The antibody Fv studied here covers a patch of loops and strand edges on a tRNA_anti-like family protein from Acinetobacter. The surface is largely acidic, broken by an arginine, exposed nonpolar side chains and a loop rich in serine and glycine. All structures and effects on binding are computational predictions, not measurements.

Target: MIKKIILSLLLLQSTAIFAKTVQLDELYQRYSEADYSSLELAEYNTEVDFQAIVSALDENIEGGVLLEVAGLKDSTTALARVVPVDTAAAQFSQLQEGQKVHLKCTVEMASGSEYLSLGECAVK

Starting design: VH: QVQLQQSGPELVKPGVSVKISCKASGYTFTRYSMYWVKQRPGQGLEWIGWIIPPDGKTKYNEKFKGKATLTADTSSSTASMQLSSLTSEDSAVYFCARTDDGESPYWGQGTSVTVSS VL: DIVLTQSPASLAVSLGQRATISCRASESLDPGYNVAVNWYQQKPGQPPKLLIYRVSRLLSGIPARFSGSGSRTDFTLTINPVEADDVATYYCQQILKLPLTFGSGTKLEIK

The predicted pose of the binder on its target:
Amino acid sequence: MIKKIILSLLLLQSTAIFAKTVQLDELYQRYSEADYSSLELAEYNTEVDFQAIVSALDENIEGGVLLEVAGLKDSTTALARVVPVDTAAAQFSQLQEGQKVHLKCTVEMASGSEYLSLGECAVK
Amino acid sequence: QVQLQQSGPELVKPGVSVKISCKASGYTFTRYSMYWVKQRPGQGLEWIGWIIPPDGKTKYNEKFKGKATLTADTSSSTASMQLSSLTSEDSAVYFCARTDDGESPYWGQGTSVTVSS
Amino acid sequence: DIVLTQSPASLAVSLGQRATISCRASESLDPGYNVAVNWYQQKPGQPPKLLIYRVSRLLSGIPARFSGSGSRTDFTLTINPVEADDVATYYCQQILKLPLTFGSGTKLEIK
């Protein structure tokens, strides 16, 4: 009985899907080498977990919160545009340029954009 | 405040080339890609390709390879398209459009090209 | 190439009524999150105007009477209620696969 309960708990844990940890600089490099198409990325439409530097706080085309972020190798060069999940929008609005953040985002469609598009983002 | 100002109408003979310009203002030109779209009367919209201004990388619809050449001049914030070896099939209105991750909220006014017999 | 077939090609609707415009893709556009279908309005002599992006997201400044829905191969633009200013041609667009393609277009008229 105890061994079956432990095995069932391990099976539940083994079926849990975790966000893939990536280096933003490396993900971006693959994006740019794929002719600026996120469709060529294995991470497309999946959650990724990464560290970044806030480059700017801006607005998207809906007038909502948009964050531009740089990788850790060069904090002056934005690599991605980041849109928070609705429940995190207020938290994102308080982030500061130059601040290091740990984000979990979905890799969204970007086609011909010089930036990665990362959505449904939350701060970890 | 974002504006895309295209060059004026072109009336040209078959076999020549034409260059259409698209001057951008109200935003940082190098931070957004430029799409080009063809519209023939009664035939809807066709995507020609895109250009990424910082490095000038292009992607073309295969239908337009050899017909269209896209360039960008970052010093003047101007994207351009050259159409070569014009035929009557090239008579259309051509648009530039700034892309925001694939959607295009800002369009130029269009440039009419008429290839006369 | 992904073909987007719109129906009807032409639609006449009374003021204050609902207009429904269909866009069907020749293959599934996205079986999951992040579906990439846009809707544009175009009036004669004007460039296309973005209304809806990513299937259902309303661009800032576009009236709430415009809405979008759909998944996989079937997408819909709904205008409710229709107003006189809505007389135009409407195009869907997919940005999921190259070459990027537009729908065949639907002309909306008032009865």

HC and LC denote the binder's heavy and light chains, each numbered sequentially.

## Candidate 1: HC I52T

HC Ile52, in CDR-H2, rests against target Glu114. With threonine there, predicted binding is essentially unchanged, and the edit is dropped. The smaller, more polar side chain keeps the same contact.

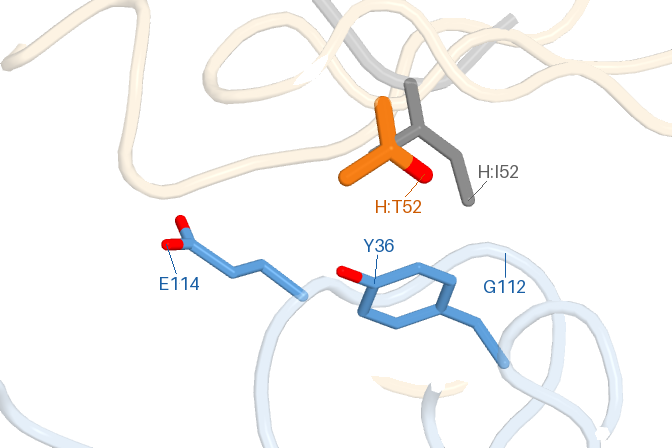
HC I52T near target Tyr36, Gly112 and Glu114, with the old side chain gray, the new one orange and target residues blue. Dashes in these pictures mark polar contacts in a single prediction; the discussion ignores those that don't recur across predictions.

## Candidate 2: HC P53T and LC L100Y

HC Pro53 has no consistent target contact, and LC Leu100, in CDR-L3, only grazes target Ser111. Predicted binding is improved, making this the best design so far.

LC Tyr100 packs against Ser111 and hydrogen-bonds to its side chain and backbone, while HC Thr53 just brushes target Glu114. Tyrosine's reach and hydroxyl plausibly suit this polar loop, although the edits' contributions cannot be separated.

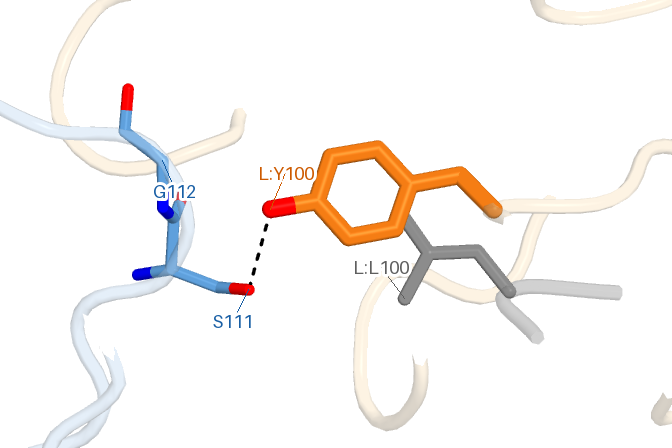
LC L100Y beside target Ser111 and Gly112.

## Candidate 3: HC K57I

HC Lys57, in CDR-H2, now lies against target Tyr36. The predicted effect of isoleucine is positive, and the edit is kept. The partner remains Tyr36, whose ring probably favors a compact nonpolar neighbor over a flexible, charged one.

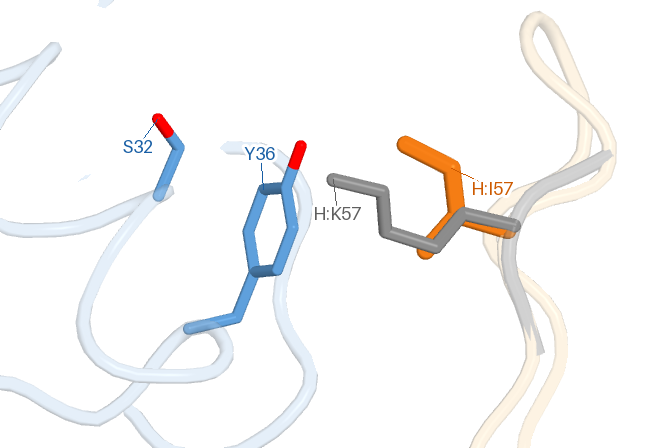
HC K57I with target Ser32 and Tyr36.

## Candidate 4: HC Y32F and HC S33L

In CDR-H1, HC Tyr32 leans on target Arg81, and HC Ser33 hydrogen-bonds to the backbone of target Gly112. Predicted binding is sharply reduced, so both edits are discarded. No reliable pose emerges. Each edit removes a hydroxyl, and leucine may also crowd the target loop.

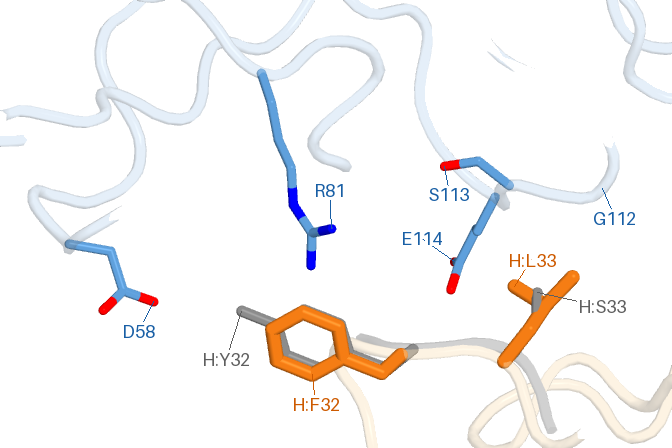
HC Y32F and S33L near target Asp58, Arg81 and Gly112 to Glu114.

## Candidate 5: HC P105D

HC Pro105, in CDR-H3, sits against target Ile61. Aspartate has a strongly negative predicted effect and is rejected. The complex can no longer be modelled with confidence. A charge is probably unwelcome beside isoleucine, and losing proline may loosen the binder's loop.

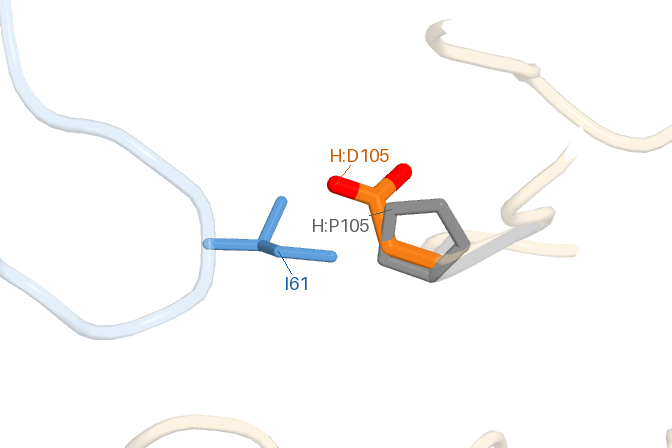
HC P105D near target Ile61, with the variant overlaid on the earlier pose.

## Candidate 6: HC R31P and HC K59D

HC Arg31 forms a salt bridge with target Glu68, touches Tyr115 and makes a backbone hydrogen bond to Arg81. HC Lys59 pairs with target Asp35. Predicted binding is greatly reduced, and neither edit stays.

The pose becomes uncertain. A likely cause is that both positive charges leave their acidic partners, with one turning negative.

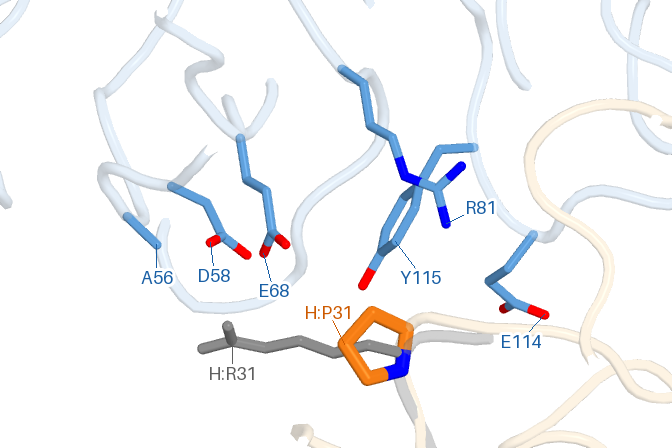
HC R31P among target residues including Glu68, Arg81 and Tyr115.

## Candidate 7: HC I52F and LC Y100L

HC Ile52 now touches target Tyr36 and Glu114, while LC Tyr100 hydrogen-bonds to target Ser111. The predicted effect is negative, and the pair is set aside.

HC Phe52 adds contact with target Ser113, but the restored LC Leu100 hardly reaches Ser111. HC Ser33 also loses its bond to target Gly112. The missing tyrosine hydroxyl, the bulky new ring or both could be responsible.

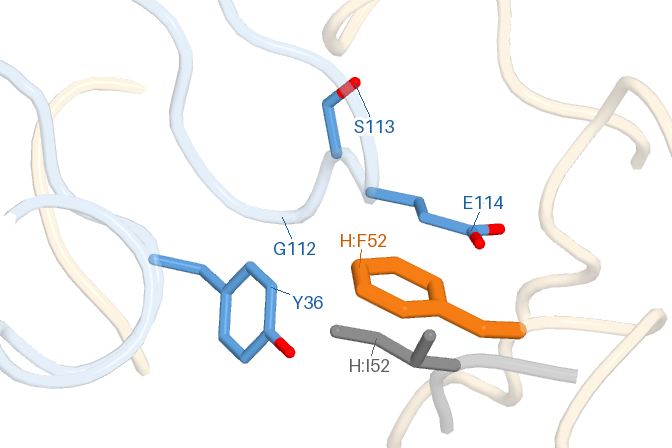
HC I52F with target Tyr36 and Gly112 to Glu114.

## Candidate 8: LC N34I

LC Asn34, in CDR-L1, makes a backbone hydrogen bond to target Tyr44. Isoleucine leaves predicted binding about the same and is not adopted. It has no lasting target contact, suggesting that the original bond matters little.

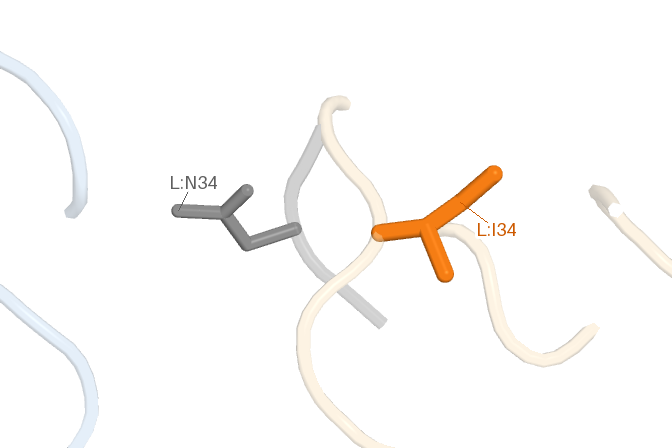
LC N34I, with the old binder overlaid on the new pose and no target residue close enough to draw.

## Candidate 9: LC S60T

LC Ser60, in CDR-L2, touches target Glu62. The predicted effect is neutral, so serine stays. Threonine only skims Glu62, consistent with a peripheral contact.

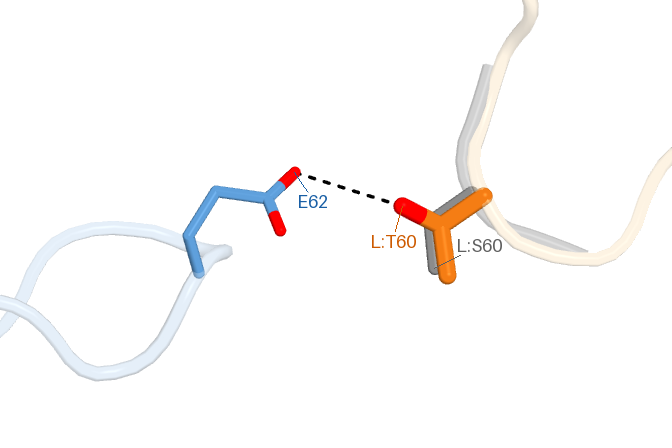
LC S60T near target Glu62, with the old binder overlaid on the new pose.

## Candidate 10: HC I52L

HC Ile52 still contacts target Tyr36 and Glu114. With leucine, predicted binding is improved, giving a new best design so far.

Leucine keeps both contacts and reaches target Ser113, while HC Asp101 gains a backbone-to-backbone hydrogen bond with target Ser111. Phenylalanine also reached Ser113, so that contact alone may not explain the gain. Leucine branches farther from the backbone than isoleucine, which may let the loops settle together.

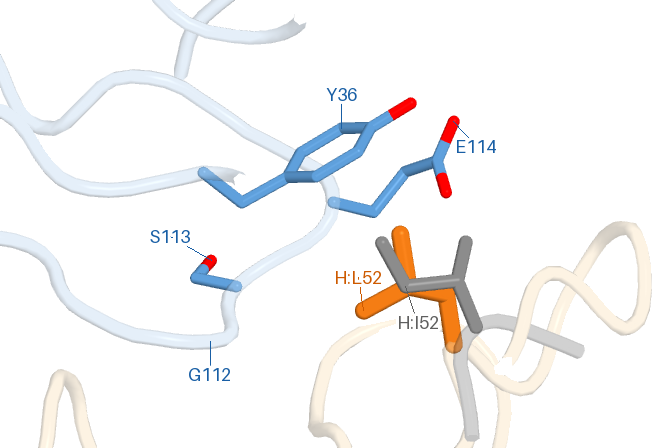
HC I52L with target Tyr36 and Gly112 to Glu114.

## Candidate 11: HC S33E and LC R54P

HC Ser33 bonds to the backbone of target Gly112, and LC Arg54, in CDR-L2, lies along target Met109. The predicted effect is severely negative, and both edits are dropped.

No dependable pose is found. Glutamate may be too large and acidic for this site, while proline removes a long contacting side chain and could distort CDR-L2.

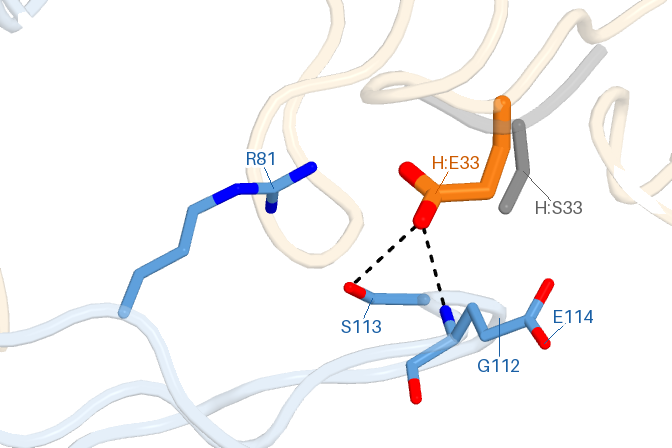
HC S33E near target Arg81 and Gly112 to Glu114.

## Candidate 12: HC P54K and LC I95Y

HC Pro54 rests on target Glu114, and LC Ile95, in CDR-L3, on target Met109. Predicted binding is reduced, so the pair is not kept.

HC Lys54 only brushes target Thr77, Ala78 and Glu114, forming no salt bridge, and LC Tyr95 merely grazes target Met109 and Ser111. HC Asp101 trades its backbone bond with Ser111 for a bond to target Ser113. Snug packing appears to give way to looser contacts.

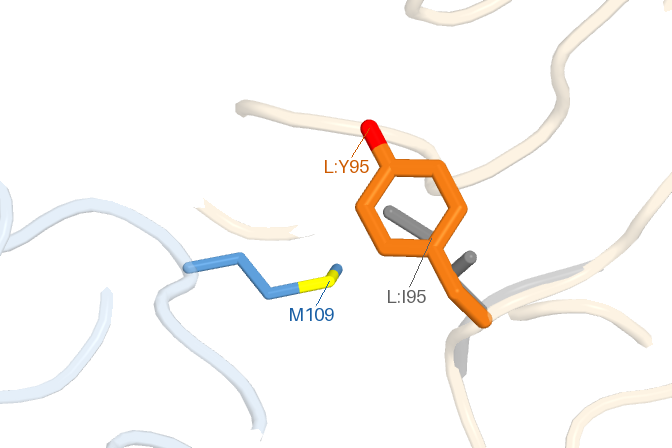
LC I95Y near target Met109, with the old binder overlaid on the new pose.

## Candidate 13: HC P54R and HC D100Y

HC Pro54 again starts against target Glu114, while HC Asp100, in CDR-H3, has no stable target contact at this stage. The predicted effect is positive, and this becomes the best design so far.

HC Arg54 forms a salt bridge and a backbone hydrogen bond with Glu114, and bonds to the backbone of target Ala78. Its broad guanidinium group may bridge partners that lysine only brushed. HC Tyr100 spreads across target Asn60, Ile61, Leu66 and Arg81, a partly nonpolar patch suited to a ring. Either edit or both may supply the gain.

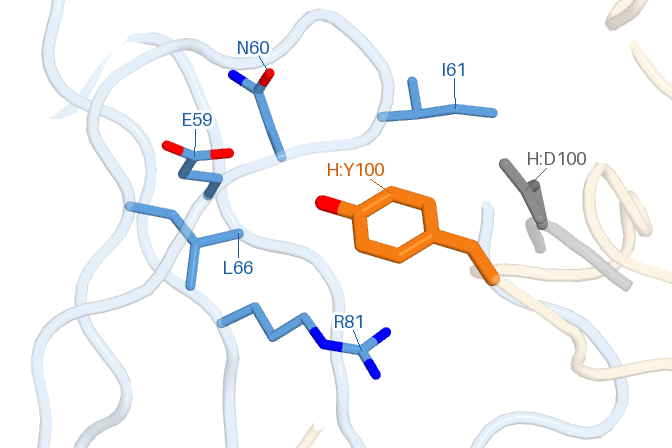
HC D100Y with target Glu59, Asn60, Ile61, Leu66 and Arg81.

## Candidate 14: HC R54E and HC Y100P

HC Arg54 holds target Ala78 and Glu114, and HC Tyr100 covers the patch around target Ile61 and Leu66. Predicted binding is much reduced, and the edits are rejected.

HC Glu54 puts like charge beside Glu114. HC Pro100 makes backbone hydrogen bonds to target Arg81 and Ser113 but gives up the ring's packing, and HC Asp101 loses its salt bridge to Arg81. Repulsion and lost packing probably both contribute.

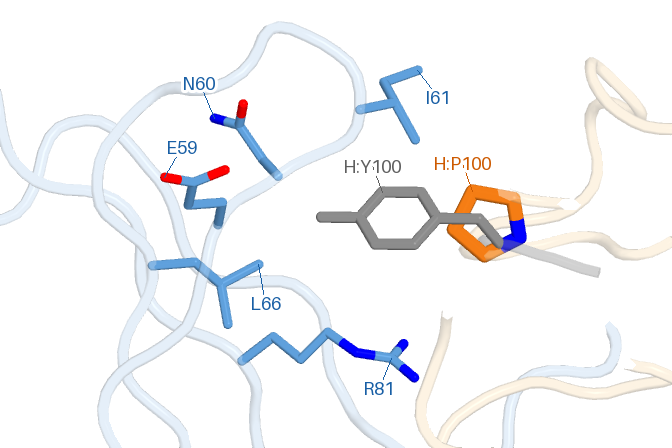
HC Y100P with target Glu59, Asn60, Ile61, Leu66 and Arg81.

## Candidate 15: LC Y33N

LC Tyr33, in CDR-L1, packs against target Tyr44 and Asn45. Predicted binding is effectively unchanged, and tyrosine is retained. Asparagine scarcely meets Asn45, so this edge seems to contribute little.

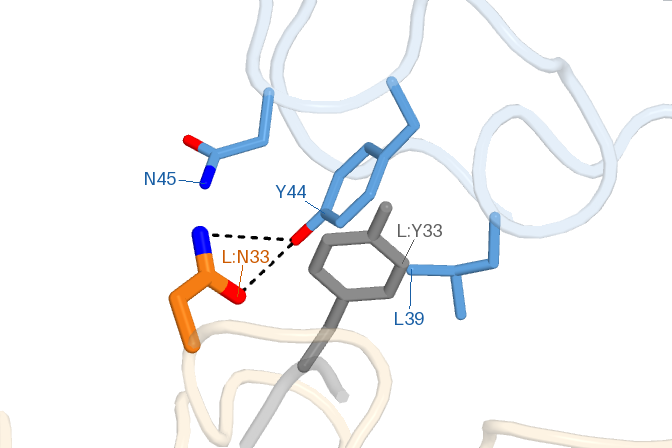
LC Y33N near target Leu39, Tyr44 and Asn45.

## What the target wants

Candidate 13 is the best design overall, carrying HC I52L, P53T, P54R, K57I and D100Y with LC L100Y. Its predicted binding is greatly improved over the start, and its interface is modelled with confidence.

Final design: VH: QVQLQQSGPELVKPGVSVKISCKASGYTFTRYSMYWVKQRPGQGLEWIGWILTRDGITKYNEKFKGKATLTADTSSSTASMQLSSLTSEDSAVYFCARTYDGESPYWGQGTSVTVSS VL: DIVLTQSPASLAVSLGQRATISCRASESLDPGYNVAVNWYQQKPGQPPKLLIYRVSRLLSGIPARFSGSGSRTDFTLTINPVEADDVATYYCQQILKLPYTFGSGTKLEIK

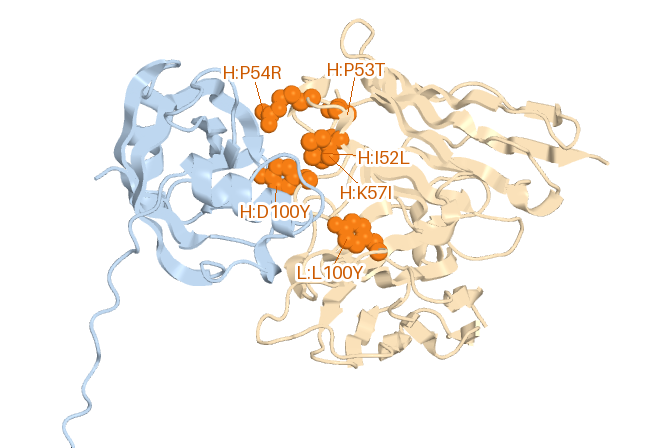
The final complex, with the target pale blue, the binder pale orange and side chains that differ from the start as orange spheres.

The predictions favor matched charges: HC Arg31, Arg54 and Lys59 facing target Glu68, Glu114 and Asp35, and HC Asp101 facing target Arg81. The target loop around Ser111 and Gly112 suits hydroxyls, supplied by HC Ser33, HC Tyr35 and LC Tyr100. Target Tyr36 prefers aliphatic neighbors, HC Leu52 and Ile57. The patch around target Ile61 accommodates HC Tyr100, and target Met109 is covered by LC Ile95 and Arg54. The single edits at HC positions 52, 57 and 105 give the clearest evidence; the other preferences rest on paired edits or modelled contacts.

The predictions argue against acids at HC positions 54, 59 and 105, larger side chains at HC position 33, and proline in place of contacting arginines or HC Tyr100. The substitutions tried at LC positions 33, 34 and 60 make little predicted difference.